# Designing a minibinder against a DUF3052 family protein

The chemical problem at this site is how to grip a largely polar surface. The target, a DUF3052 family protein from an Acidimicrobiia bacterium, offers backbone groups along a strand, amide and charged side chains, and a little hydrocarbon. A binder has to replace the water around the polar groups with well-placed partners of its own.

Target sequence: MLAHQIGIRSGDRVCLINPPVSFAEKLGTFPDGAELVRPDAEAFDIAVCFAKTLDLLTERFEVIRQRITPRGSLWLAWPSASRDTDISFNRVQALGLTAGMVDNQVAWLDDGWRGLRFVVRTQNREAWPERTVVHSQYSKDLGSKS

Starting binder, 85 residues: MKEKKKIGEFEVTVEELPEEGDIVVEVKDKDGDVYVIGQMNANESKEAFLNRAKRNLPDYEEIVDEIGKVYEEAKKRYEEWKKKQ

Modelled complex:
């Protein structure tokens, strides 16, 4: 099931932002205690955010990253197969990296929709979502966990 | 099926997920922090996977050859597996 591949675990609060029509069905059966929550919930363990333009993706990312728990993840998805989008892999990656996150996984989330999974850098978890460290040059601090 | 290997300070797993039509390579530390995941059905090149690993992994240069071999073997297994279907 797609839920397993995108990292949904038992008890996770899962938020979908502007998903394609059948996306929730494609996720399949959730692990025990995991549930979909509304975008206005205080916090998410996993968010999956879909957008067709860079401006929309950026706006949604800035709001949603503030509600991802320090050990949670955020998927940014874009219609990479379309020539009408101004979103590119490098631009999506830059959004996460400049916000103190790192991408750890790439996937197809739906037909024509590429996704990139971001997690909070270990060194940023204590003060998350306030950004203090960016770019891969700070990856050495991953050993100073939580 | 799930295979585990220690490479440097990391646990590297190769997991076959037949219900998802995938084979997944995962690199994590002993505390369970996941540094990089390679899904074979995502059609990511080895170079792209390793670039993400380089960004995320401490001591990447010491382990790049070994994780690269794991990724290549997983991709080869995935492609052979799909042919049998």
């Amino acid at each position: 099931m797609l839920a397993h591949q995108i990292g949904i675990r038992s008890g996770d609060r899962v938020c979908l932002i502007n998903p394609p029509v059948s996306f929730a069905e494609k996720l399949g059966t959730f692990p025990d205690g995991a549930e979909l929550v509304r975008p206005d919930a205080e916090a998410f363990d996993i968010a999956v955010c879909f957008a067709k333009t860079l401006d929309l993706l950026t706006e949604r990312f800035e709001v949603i990253r503030q509600r991802i728990t320090p050990r949670g993840s955020l998927w940014l998805a874009w219609p990479s197969a379309s020539r009408d989008t101004d979103i590119s892999f490098n631009r999506v990656q830059a959004l996460g990296l400049t916000a103190g996150m790192v991408d750890n996984q790439v996937a197809w989330l739906d037909d024509g929709w590429r996704g990139l999974r971001f997690v909070v850098r270990t060194q940023n978890r204590e003060a998350w979502p306030e950004r203090t460290v960016v770019h891969s040059q700070y990856s050495k601090d991953l050993g100073s966990k939580s | 099926m799930k295979e585990k290997k220690k490479i440097g300070e990391f646990e590297v797993t190769v997991e076959e997920l037949p219900e998802e039509g995938d084979i997944v390579v995962e690199v994590k530390d002993k505390d369970g922090d996941v540094y990089v995941i390679g899904q074979m059905n995502a059609n990511e090149s080895k170079e792209a996977f390793l670039n993400r690993a380089k960004r995320n992994l401490p001591d990447y240069e010491e382990i790049v050859d070994e994780i690269g071999k794991v990724y290549e073997e997983a991709k080869k297994r995935y492609e052979e597996w799909k042919k049998k279907q």

All structures and binding outcomes here come from computation, not measurement. Each variant makes one substitution in the binder and is compared with the incumbent, the best design so far.

## The binder's loops

On this prediction, phenylalanine in place of Asp31 would make binding much weaker. Asp31 has no steady target contact, yet the variant has no reliable binding pose. The contacts don't explain this, though the loop may need a small polar residue to keep its shape.

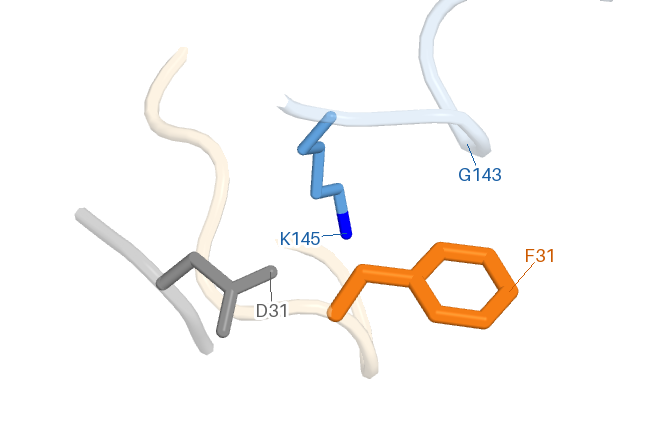
Phenylalanine in place of Asp31, overlaid on the earlier pose near target Gly143 and Lys145, with the old side chain gray, the new one orange and target residues blue. Dashes in these pictures mark polar contacts in a single prediction; only those that persist from model to model count as bonds in the text.

If aspartate in place of Ala42 is tested, it is expected to come out far behind the incumbent. Ala42 rests against target Val106, and its backbone hydrogen-bonds to target Arg114. With aspartate, the binder finds no convincing placement, probably because a carboxylate is costly to bury against valine.

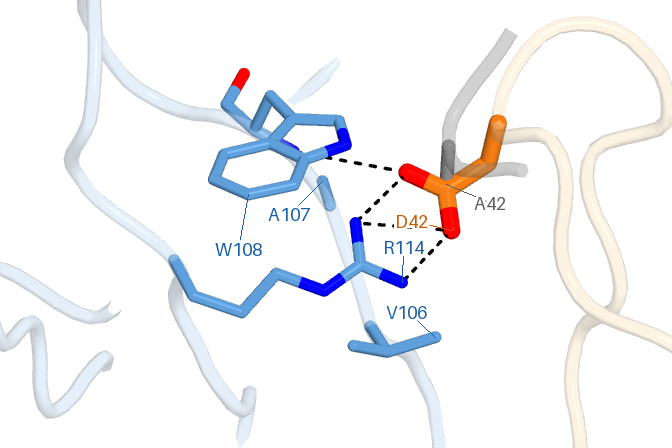
Aspartate in place of Ala42, with target Val106, Ala107, Trp108 and Arg114.

Phenylalanine in place of Pro58 strongly disfavors predicted binding. The proline makes no lasting target contact, so no lost interaction accounts for the variant's uncertain pose. Its ring restricts the backbone and may help shape the loop.

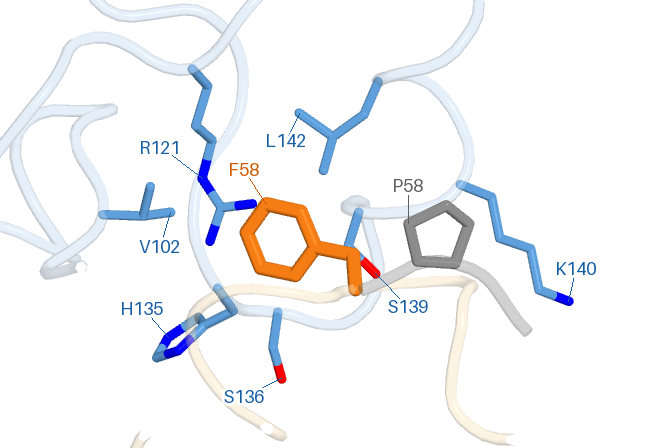
Phenylalanine in place of Pro58, overlaid on the earlier pose near target Val102, Arg121 and Ser139.

## Along the target's strand

For the variant with lysine in place of Arg52, the predicted affinity declines sharply. Arg52, in the binder's first helix, lies against target Asp103, Asn104 and Gln105. Lysine keeps the charge but yields no dependable pose, suggesting that arginine's broad, flat guanidinium group matters.

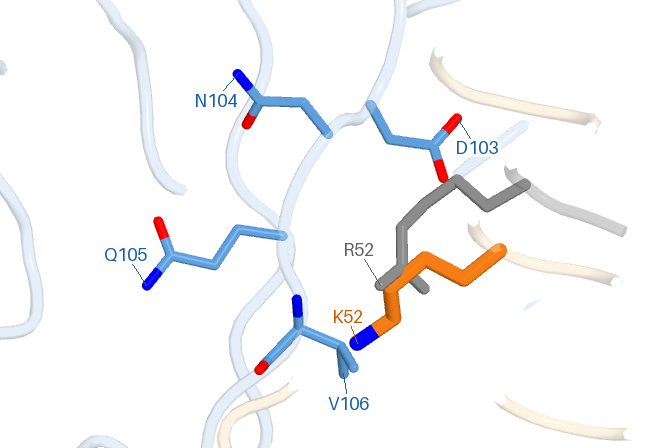
Lysine in place of Arg52, overlaid on the earlier pose beside target Asp103, Asn104 and Gln105.

By the model's account, phenylalanine in place of Ile37 would make binding weaker. In the binder's fourth strand, both residues form a backbone-to-backbone hydrogen bond with target Asn104 and touch target Gln105. The unchanged contacts leave the cause open, but the ring may be too bulky here.

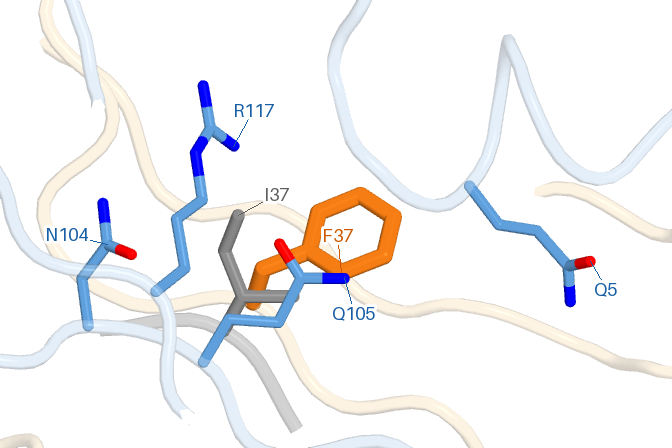
Phenylalanine in place of Ile37, with target Gln5, Asn104, Gln105 and Arg117.

Glutamine in place of Asn56 should, by prediction, finish well behind the incumbent. From the first helix, Asn56 nestles against target Val102 and hydrogen-bonds to the backbone of target Asp103. The variant has no trustworthy pose, perhaps because the extra methylene carries the amide past its partner.

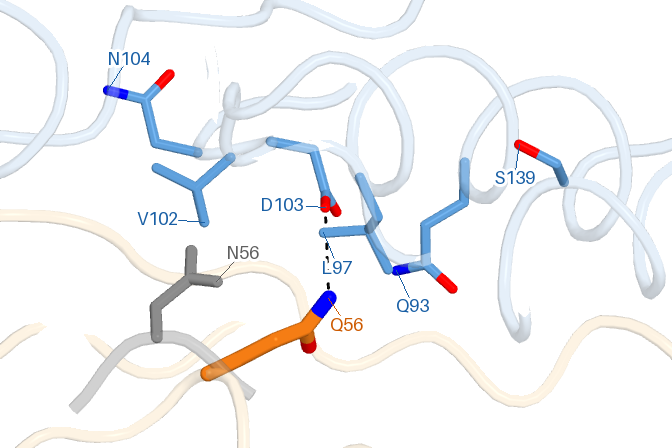
Glutamine in place of Asn56, near target Val102, Asp103 and Asn104.

## Charged positions and the interface rim

Asparagine in place of Asp33 heavily disfavors binding in the model. This loop aspartate forms salt bridges with target Arg71 and Arg125. Asparagine is nearly the same size but neutral, and the pose becomes unreliable, which points to the negative charge as the useful feature.

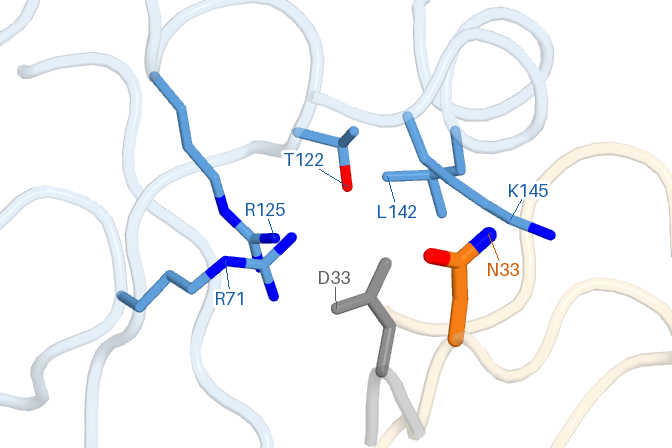
Asparagine in place of Asp33, overlaid on the earlier pose near target Arg71 and Arg125.

With glutamate in place of Lys75, the computed affinity improves. Neither residue makes steady target contact from this position in the second helix. Elsewhere, binder Glu15 gains a hydrogen bond to target His4, and binder Leu17 settles against target Gln5. Any effect is presumably indirect, through overall charge or helix positioning. This variant becomes the incumbent, and Glu75 is carried forward.

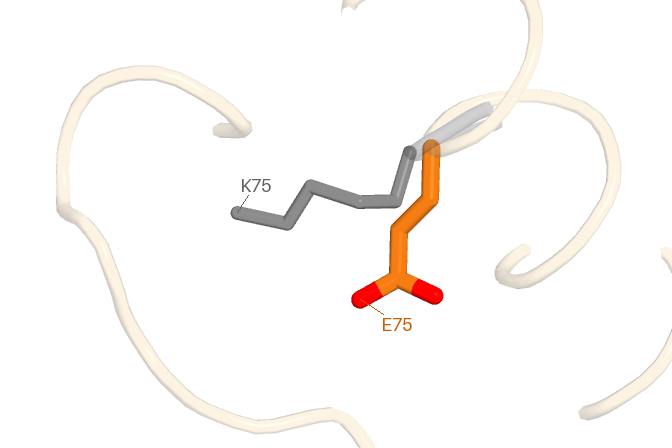
Glutamate in place of Lys75, with no target residue close enough to draw.

On this prediction, asparagine in place of Arg55 would weaken binding. In the incumbent, this helix arginine forms a salt bridge with target Asp103; the asparagine instead hydrogen-bonds through its backbone to target Arg121. Binder Arg52 gains contacts with target Asn104 and Gln105, but binder Glu15, Leu17 and Asp22 lose contacts with target His4 and Gln5. The new interactions apparently don't make up for these losses and the missing charge pair.

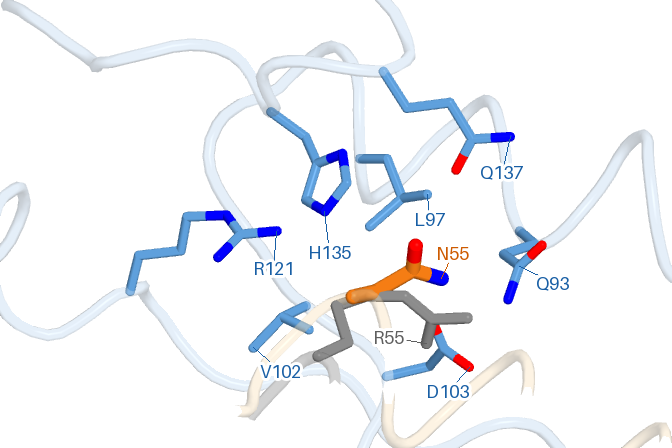
Asparagine in place of Arg55, near target Asp103 and Arg121.

If leucine in place of Glu15 is tested, it is predicted to trail the incumbent. Glu15, on the second strand, hydrogen-bonds to target His4, whereas leucine only grazes that ring. A polar partner seems to suit the histidine better.

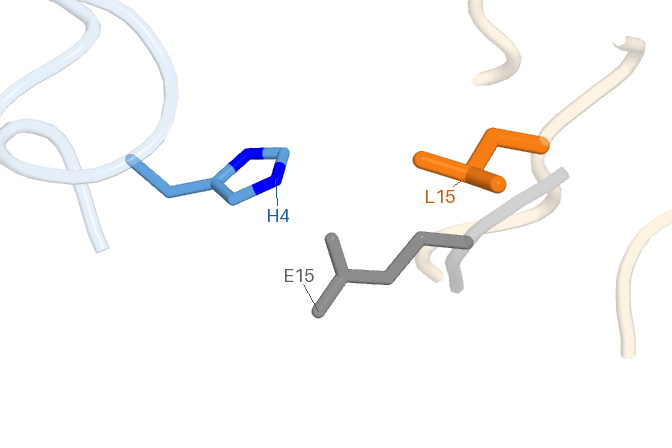
Leucine in place of Glu15, beside target His4.

Serine in place of Ala48 has a roughly neutral influence on predicted binding, and the incumbent stays. Neither residue engages the target steadily from this spot in the first helix. The contacts of binder Glu15 with target His4 and binder Leu17 with target Gln5 disappear at no clear cost, a reason not to credit them alone for the benefit of Glu75.

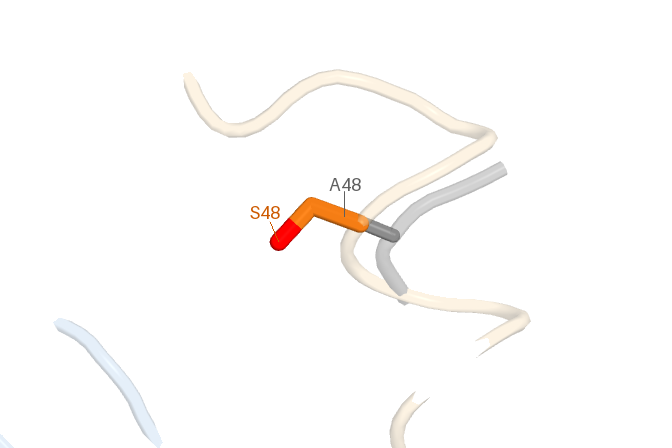
Serine in place of Ala48, with no target residue near enough to show.

For the variant with glycine in place of Gln39, the modelled affinity falls steeply. Gln39, on the fourth strand, hydrogen-bonds to target Gln105, and the glycine variant has no well-defined pose. Glycine removes the amide and also tends to loosen strands, so either effect could be responsible.

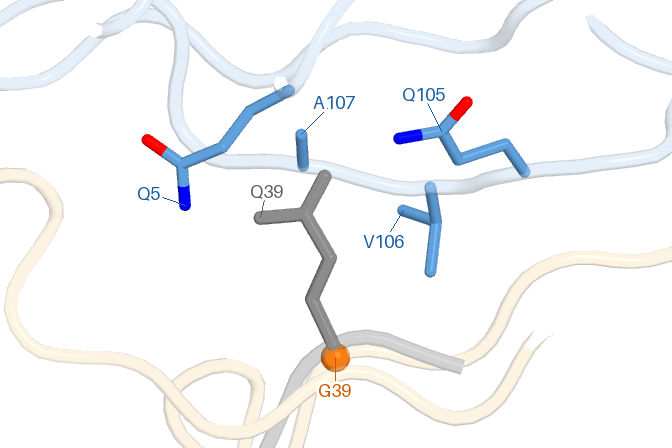
Glycine in place of Gln39, overlaid on the earlier pose near target Gln5, Gln105 and Val106.

Glutamine in place of Glu20 is predicted to make binding weaker. It still touches target Met1 and Gln5 but loses this loop's hydrogen bond to the Met1 backbone, plausibly because an amide is a weaker acceptor than a carboxylate. Binder Glu15, Leu17 and Asp22 also lose contacts with target His4 and Gln5, while binder Arg55 picks up one with target Tyr138.

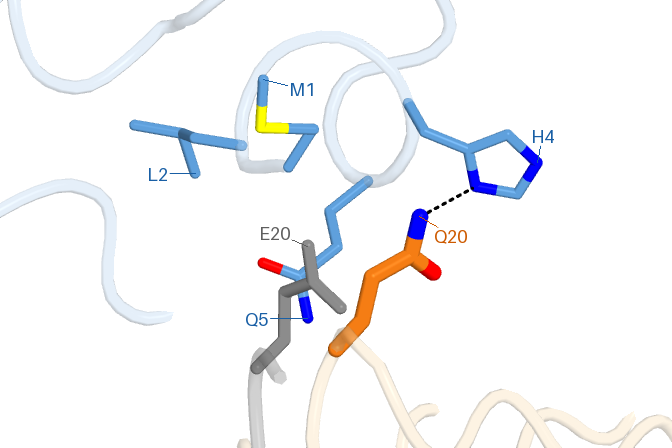
Glutamine in place of Glu20, with target Met1, Leu2, His4 and Gln5.

## Around target Asp103 to Val106

Tyrosine in place of Arg52 is expected to land far behind the incumbent. The arginine now forms a salt bridge with target Asp103 and lies against Asp103 and Asn104. Tyrosine, like lysine earlier, gives no credible pose. Neither a flat group nor a positive charge seems sufficient alone, and arginine supplies both.

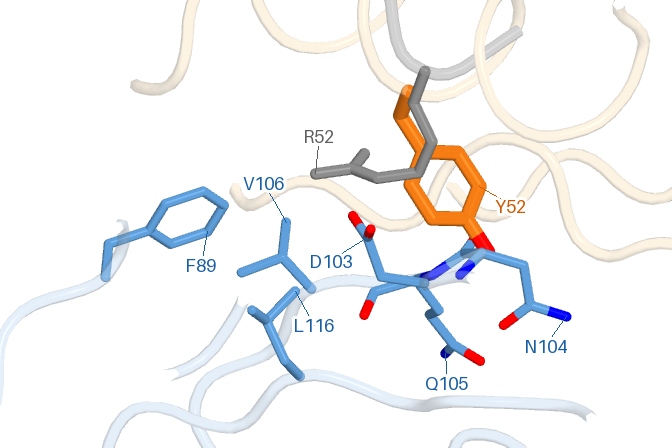
Tyrosine in place of Arg52, overlaid on the earlier pose near target Phe89, Asp103 and Asn104.

Valine in place of Ile37 favors binding in the model. It keeps the backbone hydrogen bond to target Asn104 and the packing against target Gln105. Binder Asp31 gains a backbone hydrogen bond to target Arg71, and binder Arg55 bonds to the backbone of target Asp103, although binder Arg52 stops packing against that aspartate. Together with the phenylalanine result, this suggests that a smaller side chain lets the partners seat better. Val37 joins Glu75 in the new incumbent.

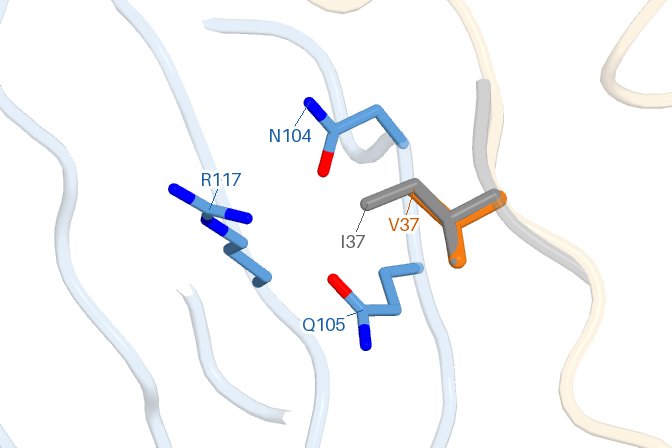
Valine in place of Ile37, with target Asn104, Gln105 and Arg117.

With valine in place of Glu44, the predicted affinity drops greatly. The loop glutamate leans on target Val106, but valine makes no steady target contact. The pose shifts, binder Ala42 leaves Val106, and binder Arg55 loses its bond to the target Asp103 backbone. Valine may be too short, or its branching may distort the loop.

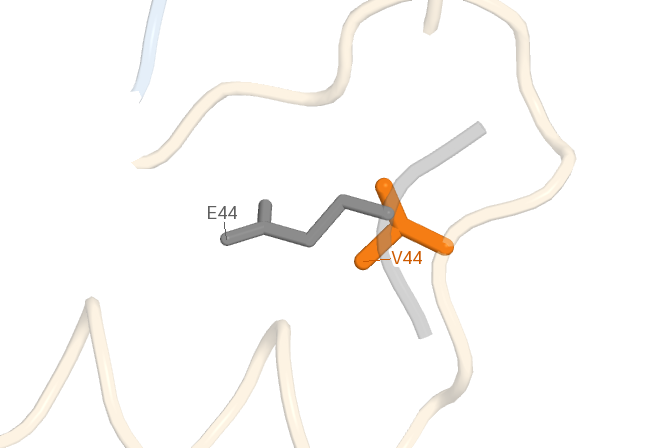
Valine in place of Glu44, with the old binder overlaid on the new pose and no target residue close enough to draw.

## What this target wants from a binder

The best design has valine in place of Ile37 and glutamate in place of Lys75. It is predicted to bind far better than the start, with a confidently modelled interface.

Final binder: MKEKKKIGEFEVTVEELPEEGDIVVEVKDKDGDVYVVGQMNANESKEAFLNRAKRNLPDYEEIVDEIGKVYEEAEKRYEEWKKKQ

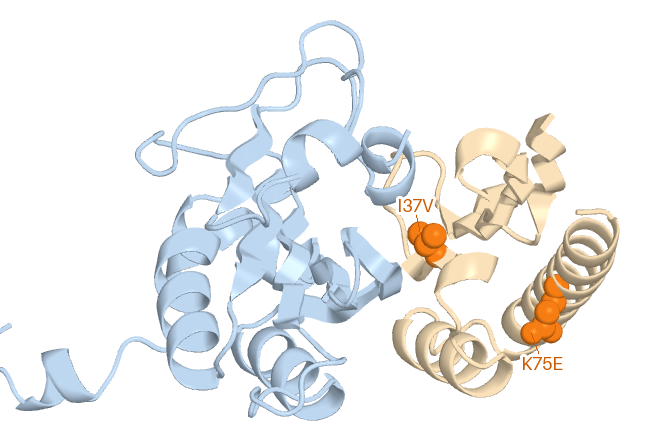
The final complex, with the target pale blue, the binder pale orange and the substituted side chains as orange spheres.

The predictions favor a close fit along the target's strand from Asp103 to Val106. On the binder, that means a compact valine at 37 pairing its backbone with target Asn104, glutamine at 39 for target Gln105, and alanine at 42 and the longer glutamate at 44 against target Val106. Target Asp103 is best served by binder Arg52 and Arg55 at its carboxylate and the short amide of Asn56 at its backbone.

On the flanks, the predictions favor acidic binder residues: Asp33 for target Arg71 and Arg125, Glu20 for the target Met1 backbone, and Glu15 for target His4. Away from direct contact, they prefer glutamate to lysine at binder position 75.

They argue against aromatic rings at binder positions 31, 37, 52 and 58, a carboxylate at 42, glycine at 39 and valine at 44. Even seemingly conservative swaps at 20, 33, 52 and 56 are predicted to weaken binding, so match each polar partner in length and shape as well as charge.